Designing an antibody against a Pseudorhodoferax PqqD family protein

The target is an HPr-rel-A system PqqD family protein from Pseudorhodoferax sp. Leaf274, possibly a single domain of it. The site is largely helical, running from Arg61 to Leu74, and includes Val36, nearby loop residues and strand residues such as Glu18, Arg31 to Ala33, and Arg79.

Target sequence: MWRVHPDARLRMRHWGDESVVYHGASGSTHRLALPVGEMLELLQSVQATPEQISERIDLDRGDVDQVLQEMLRLGIAERL

The binder is an antibody Fv, with its heavy and light chains each numbered sequentially.

Starting design: VH: EVKLHQSGAELVNPGASVKISCKAPGYGFSIFGIEWVKQRPGHGLEWIGEINGLFYYTNYNEKFKDKATFTADTSSNTAYMQLSSLTSDDSAVYYCAKTNTGYWGQGTTVTVSS VL: DIELTQSPSSMYASLGERVTITCKASQDIKGLLNWFQQKPGKSPKTLIYHADTLEDGVPSRFSGSGSGQDYSLIISSLEFEDMGIYYCLQQFDTESTFGGGTKLELK

The predicted pose of the binder on its target:
Amino acid sequence: MWRVHPDARLRMRHWGDESVVYHGASGSTHRLALPVGEMLELLQSVQATPEQISERIDLDRGDVDQVLQEMLRLGIAERL
Amino acid sequence: EVKLHQSGAELVNPGASVKISCKAPGYGFSIFGIEWVKQRPGHGLEWIGEINGLFYYTNYNEKFKDKATFTADTSSNTAYMQLSSLTSDDSAVYYCAKTNTGYWGQGTTVTVSS
Amino acid sequence: DIELTQSPSSMYASLGERVTITCKASQDIKGLLNWFQQKPGKSPKTLIYHADTLEDGVPSRFSGSGSGQDYSLIISSLEFEDMGIYYCLQQFDTESTFGGGTKLELK
Repeated sequence: MWRVHPDARLRMRHWGDESVVYHGASGSTHRLALPVGEMLELLQSVQATPEQISERIDLDRGDVDQVLQEMLRLGIAERL
Repeated sequence: EVKLHQSGAELVNPGASVKISCKAPGYGFSIFGIEWVKQRPGHGLEWIGEINGLFYYTNYNEKFKDKATFTADTSSNTAYMQLSSLTSDDSAVYYCAKTNTGYWGQGTTVTVSS
Repeated sequence: DIELTQSPSSMYASLGERVTITCKASQDIKGLLNWFQQKPGKSPKTLIYHADTLEDGVPSRFSGSGSGQDYSLIISSLEFEDMGIYYCLQQFDTESTFGGGTKLELK
């Protein structure tokens, strides 16, 4: 099970096929492919397994796992 | 079982460049996150670096920063690694991989002639 | 730079034996540790990713565990086909690093 940290304070803006996320807790800003932004929005409201995420977001399981890995590295998400 | 498809073996002169391709299967797998690995005969695995199309970055092992260059062509679902200024130390098998998925290329042998 | 120390560097084991290979990181890597198997002349094969997630198609006798700096790959009952070299890889740092490898040979 994975979630976005409750204290992350993410702010996102989407345009075209990209997103930009501001990570309020760290003050960092990240450029993302659009499906990654959609994945972060999902995980702000629910906890989910990589399989559950892949069923709802247009990313294959390998890409989902890679995004989760990167979000953990950035301090945006955690594994429960 | 579907694997990444790498370009064929290269025999090249010292000082030349080589470009290795790594093609992912089209449906159900993307090339957004690809890693490159070097293995000299009789040696372990060495991480060269990665290209990440989901976060729009590349990372290189400092040892390879001036040796390797990564690109990708999403329309053909293919990643590339160019190795420049080749020396005998660059003779090795080179793999591409998506390590969180079990997908590895078959390897590309590069031999730099003396 | 994050260093990984694999132990042992080589070992002999009997069929049916429980085998444990360890990987120690120089700092906390938050579970971002993968395990691979490589047989002579073949590409590496992913066994485990994110410390304990078994890759599809990998036999259930393989498992991974660990957190922080200390990680293990376990083969619950060794089979002949498990001979080869095992590597760990950390992906917490922007520069990933492999362990030195563990050669597993039949006794």

None of these binders has been made or tested, so every structure and outcome is a prediction. Each step starts from the best design so far and is judged against it.

Q: Heavy Lys98, in CDR-H3, forms a salt bridge with target Asp63. How would you describe the impact of K98H on binding?

A: Strongly negative, by prediction, and no reliable pose emerges. Histidine is shorter and mostly neutral, so it probably cannot maintain the salt bridge. Lysine stays.

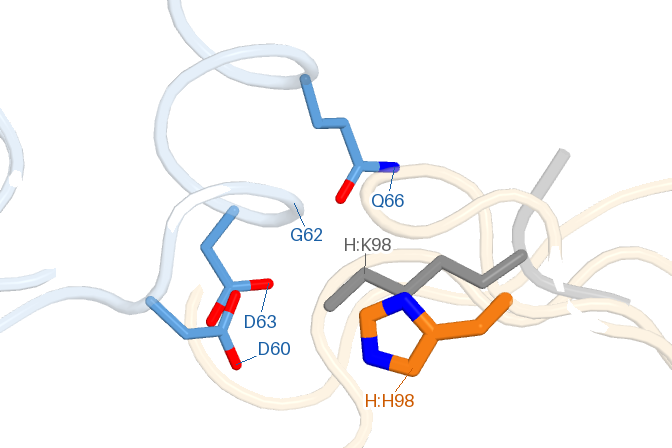
Heavy K98H overlaid on the earlier pose near target Asp63 and Gln66, with the old side chain gray, the new one orange and target residues blue. Only one of the repeated predictions is pictured each time, with dashes for its possible hydrogen bonds; the text follows the consensus of the predictions, so the two can differ.

Q: Heavy Gly33 grazes target Gln66, and light Asp93 grazes target Arg73. Any binding benefit from heavy G33D/light D93G?

A: None. The pair is a large predicted liability, leaves the pose uncertain and is dropped. The new aspartate may be repelled by target Asp63, or the light chain may miss its charge near Arg73.

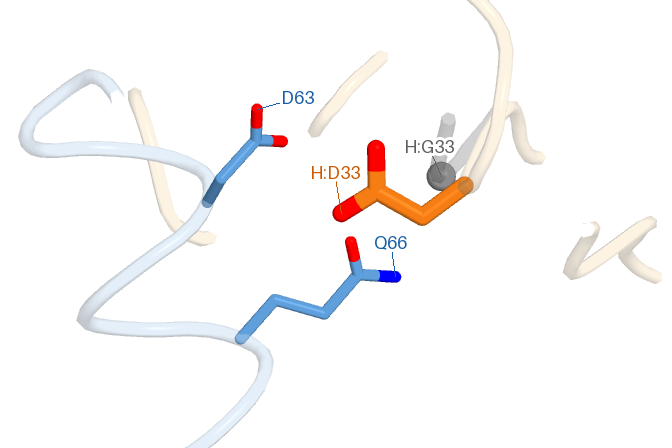
Heavy G33D overlaid on the earlier pose, with target Asp63 and Gln66.

Q: In CDR-H2, heavy Leu54 lies against target Val36 and Asp63 and makes a backbone hydrogen bond with Ala33. Heavy Tyr56 covers target Glu18, Arg31, Leu32 and Ala33. Does the L54F/Y56F variant lose or gain affinity?

A: It gains predicted affinity and becomes the best design so far. Heavy Phe54 retains leucine's contacts and adds target Val67, while heavy Phe56 covers the same residues as tyrosine. Heavy Phe55 now reaches target Leu74, and heavy Lys98 gains a hydrogen bond to target Gln66. Fuller hydrophobic packing is a plausible reason, though neither edit can be credited alone.

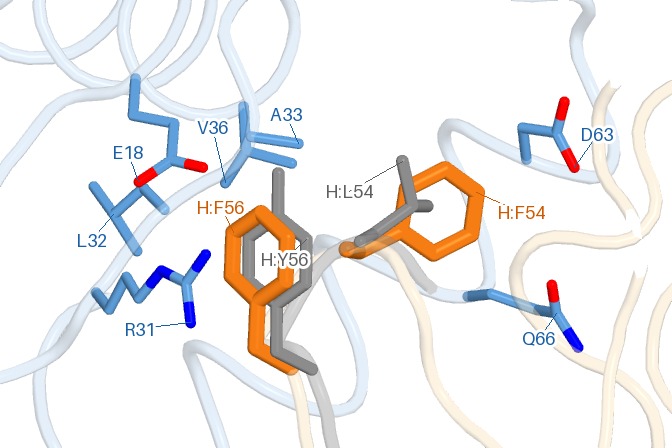
Heavy L54F/Y56F with target Glu18, Arg31, Leu32, Ala33 and Val36.

Q: Heavy Phe54 now rests on target Val36, Asp63 and Val67, and light Leu32 on target Gln69 and Leu72. Would heavy F54K/light L32H hurt the binder's grip?

A: Yes, it is expected to weaken binding greatly, and the binder cannot be placed reliably. Both edits put polar groups against partly greasy surfaces, so either could be responsible. Neither is kept.

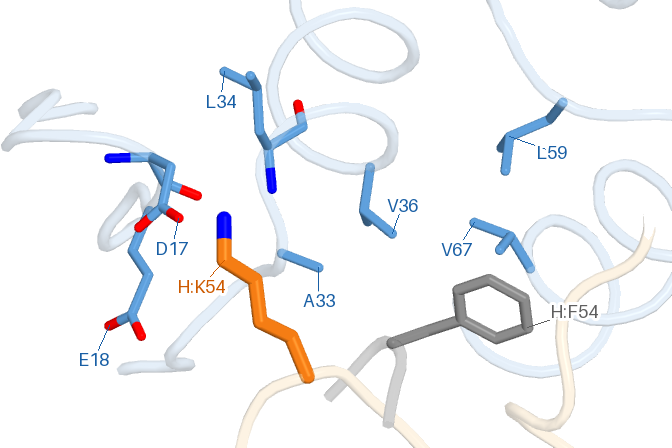
Heavy F54K overlaid on the earlier pose, with target Ala33, Val36, Leu59 and Val67.

Q: Heavy Phe55 nestles among target Leu32, Val36, Val67, Glu70 and Leu74. What is the impact of F55H?

A: Very negative in the model, with no trustworthy pose. Histidine offers a ring, but a smaller, polar one that probably suits this mostly hydrophobic pocket poorly. Phenylalanine stays.

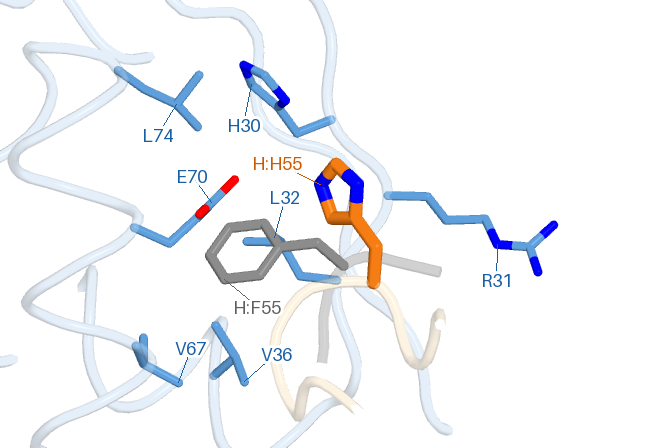
Heavy F55H with target Leu32, Val36, Val67, Glu70 and Leu74.

Q: Light His50, in CDR-L2, lies against target Asp65, hydrogen-bonds to Gln69 and has a backbone-mediated hydrogen bond with Arg79. Any benefit from H50R?

A: None. It is a predicted liability and is discarded. Arginine forms a salt bridge with target Asp65 and touches Trp2, but loses both hydrogen bonds and brings positive charge close to target Arg79. Light Phe92 also leaves target Arg73. These costs apparently outweigh the new salt bridge.

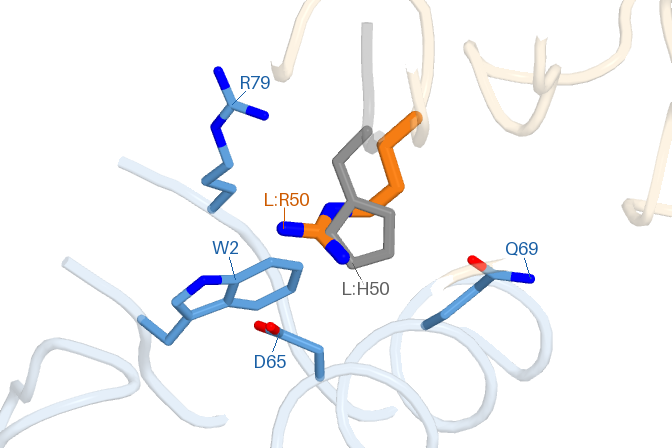
Light H50R with target Trp2, Asp65, Gln69 and Arg79.

Q: Heavy Phe29 only brushes target Asp60, while heavy Phe55 fills the pocket lined by target Leu32, Val36, Val67 and Leu74. Does F29W/F55Y lose or gain affinity?

A: It loses a great deal of predicted affinity, yields no dependable pose and is set aside. The pocket may have no room for a hydroxyl, or the bulky tryptophan may disturb CDR-H1.

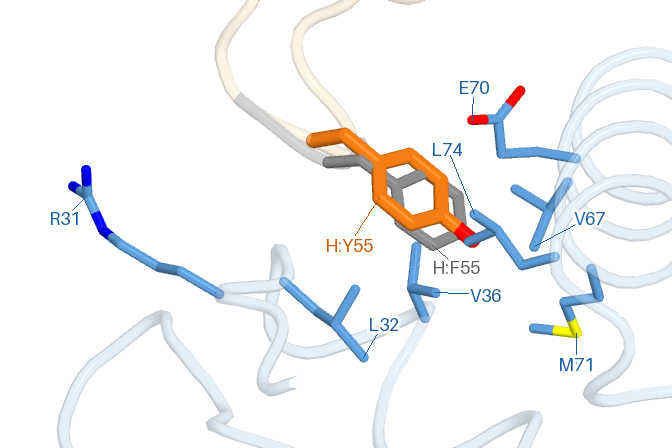
Heavy F55Y with target Leu32, Val36, Val67, Met71 and Leu74.

Q: Heavy Phe54 sits against target Val36, Asp63 and Val67, and light Asp93 lightly touches target Arg73. Would heavy F54R/light D93T hurt the grip?

A: Yes, modelled binding is far weaker and the pose is unresolved, so both edits are dropped. As with lysine, a charge beside the valines is a likely problem, although the light edit may contribute.

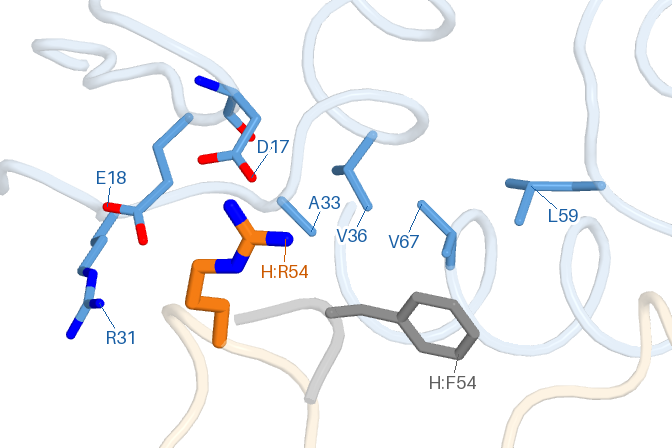
Heavy F54R overlaid on the earlier pose, with target Ala33, Val36, Leu59 and Val67.

Q: Light Leu32, in CDR-L1, leans on target Gln69 and Leu72. How would you describe the impact of L32K?

A: Sharply negative, the prediction says. Lysine loses target Leu72 and only skims Gln69, and the binder shifts. Heavy Phe29 picks up target Pro35, but hydrogen bonds vanish from heavy Gly33 and Lys98 to target Gln66, and from light Tyr49 to target Arg61. Leucine's nonpolar contact seems to steady the whole pose, and it stays.

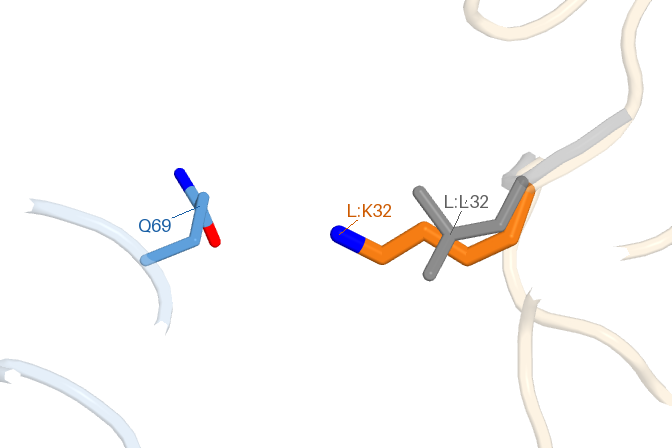
Light L32K near target Gln69, with the old binder overlaid on the new pose.

Q: Heavy Gly28 grazes target Asp60, and heavy Phe56 spans target Glu18, Arg31, Leu32 and Ala33. Any binding benefit from G28D/F56L?

A: None. The pair carries a large predicted cost and is not kept. Heavy Leu56 holds target Glu18 and Arg31 but loses Leu32 and Ala33. Heavy Asp28 still just grazes target Asp60, where like charges may add to the penalty of reduced packing.

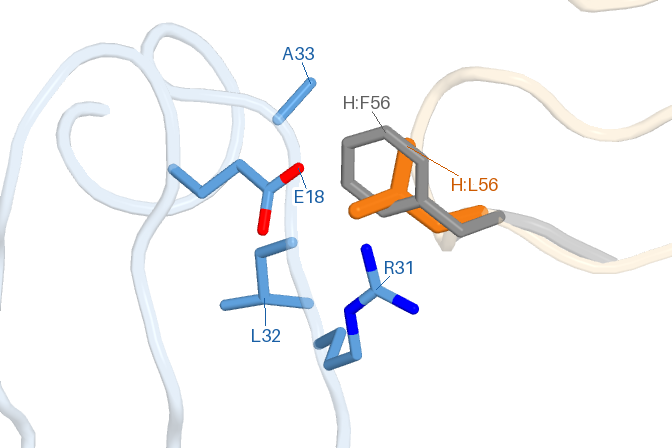
Heavy F56L, from G28D/F56L, with target Glu18, Arg31, Leu32 and Ala33.

Q: Light Gln91, in CDR-L3, hydrogen-bonds to target Gln69. Does Q91N lose or gain affinity?

A: Neither, as computed, so glutamine remains. The shorter asparagine touches target Gln69 without the hydrogen bond, and light Phe92 loses target Arg73. Those contacts appear dispensable here, perhaps because Gln69 has other partners.

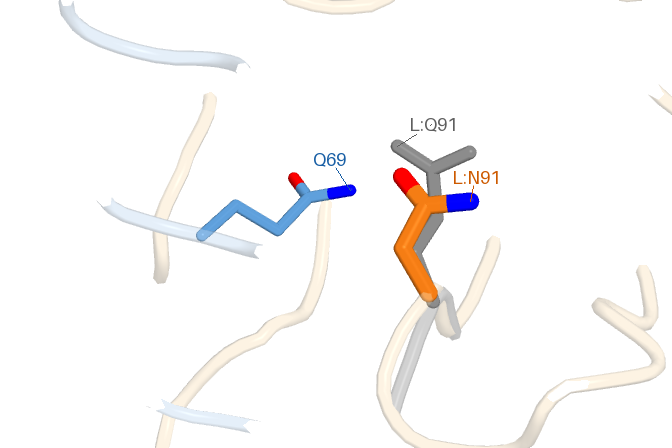
Light Q91N with target Gln69.

Q: Heavy Phe56 covers target Glu18 and Arg31 to Ala33, and light Asp52 forms a salt bridge with target Arg79. Would heavy F56L/light D52N hurt the grip?

A: Yes, it is predicted to weaken binding and is dropped. Leucine again misses target Leu32 and Ala33, while asparagine trades the salt bridge for a hydrogen bond. Both losses could matter.

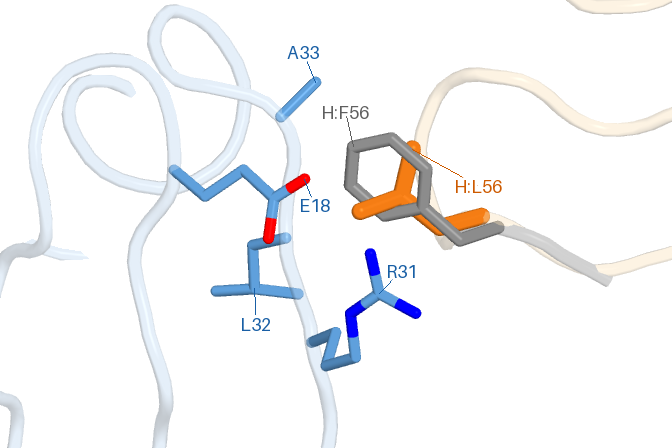
Heavy F56L, from the variant also carrying light D52N, with target Glu18, Arg31, Leu32 and Ala33.

Q: Heavy Ser30, in CDR-H1, now makes only slight contact with target Asp63. What is the impact of S30H?

A: Negligible, by prediction. Histidine touches target Asp63 just as lightly, suggesting that this position contributes little. Serine stays.

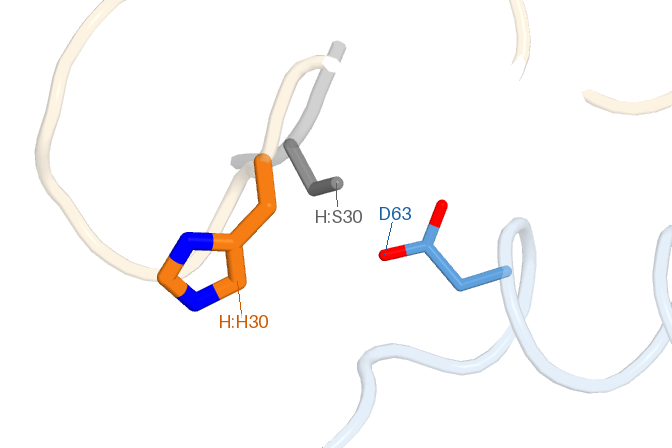
Heavy S30H with target Asp63.

Q: Heavy Phe55 contacts target Leu32, Val36, Val67, Glu70 and Leu74. Any benefit from F55G?

A: None. Expected binding falls steeply, no credible pose is found, and the edit is discarded. Removing the side chain presumably empties the pocket and loosens CDR-H2.

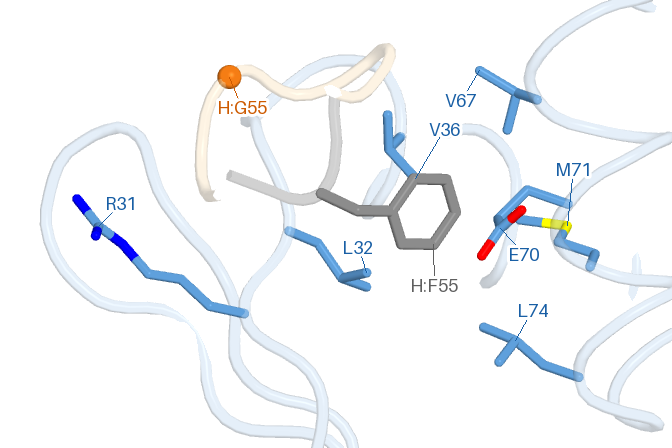
Heavy F55G overlaid on the earlier pose, with target Leu32, Val36, Val67 and Leu74.

Q: Heavy Gly33 now hydrogen-bonds through its backbone to target Gln66. Does G33H lose or gain affinity?

A: It gains predicted affinity and is carried forward. Histidine both hydrogen-bonds to target Gln66 and lies against it. Heavy Phe54 also reaches target Leu59, although heavy Lys98 gives up its bond to Gln66. A polar ring likely fills space that glycine leaves open, without the negative charge of aspartate.

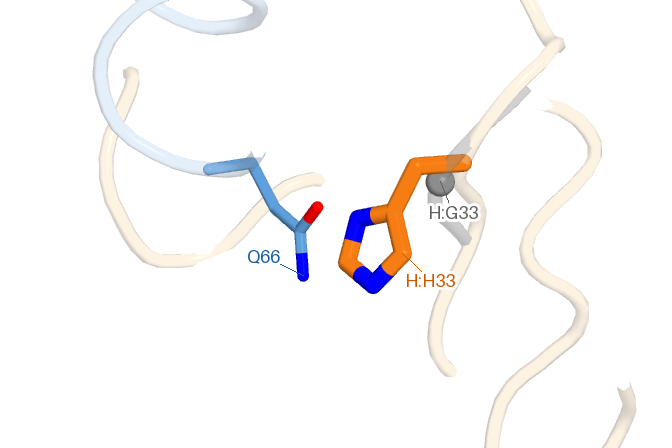
Heavy G33H with target Gln66.

The best design overall carries heavy G33H/L54F/Y56F. It is predicted to bind far better than the start, with a confidently modelled interface.

Final design: VH: EVKLHQSGAELVNPGASVKISCKAPGYGFSIFHIEWVKQRPGHGLEWIGEINGFFFYTNYNEKFKDKATFTADTSSNTAYMQLSSLTSDDSAVYYCAKTNTGYWGQGTTVTVSS VL: DIELTQSPSSMYASLGERVTITCKASQDIKGLLNWFQQKPGKSPKTLIYHADTLEDGVPSRFSGSGSGQDYSLIISSLEFEDMGIYYCLQQFDTESTFGGGTKLELK

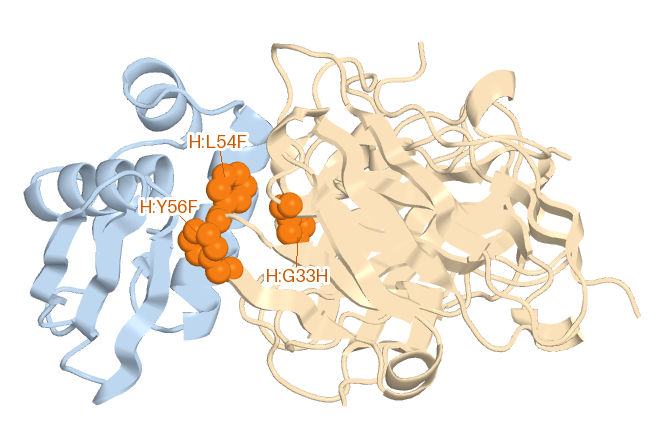
The final complex, with the target pale blue, the binder pale orange and side chains that differ from the start as orange spheres.

The predictions favor an aromatic core in CDR-H2: heavy Phe54 against target Val36, Leu59 and Val67, heavy Phe55 in the pocket reaching target Leu74, and heavy Phe56 across the target strand from Arg31 to Ala33. Around it they favor heavy Lys98 paired with target Asp63, heavy His33 on target Gln66, nonpolar light Leu32 on target Leu72, and light His50 between target Asp65, Gln69 and Arg79. Light Asp52 is probably worth keeping opposite Arg79, while heavy 30 and light 91 tolerate the substitutions tried.

They disfavor histidine at heavy 98, a polar or missing side chain at heavy 55, and positive charge at light 32 or 50. Charge at heavy 54, aspartate at heavy 33 and leucine at heavy 56 also look best avoided, though that evidence comes only from paired edits.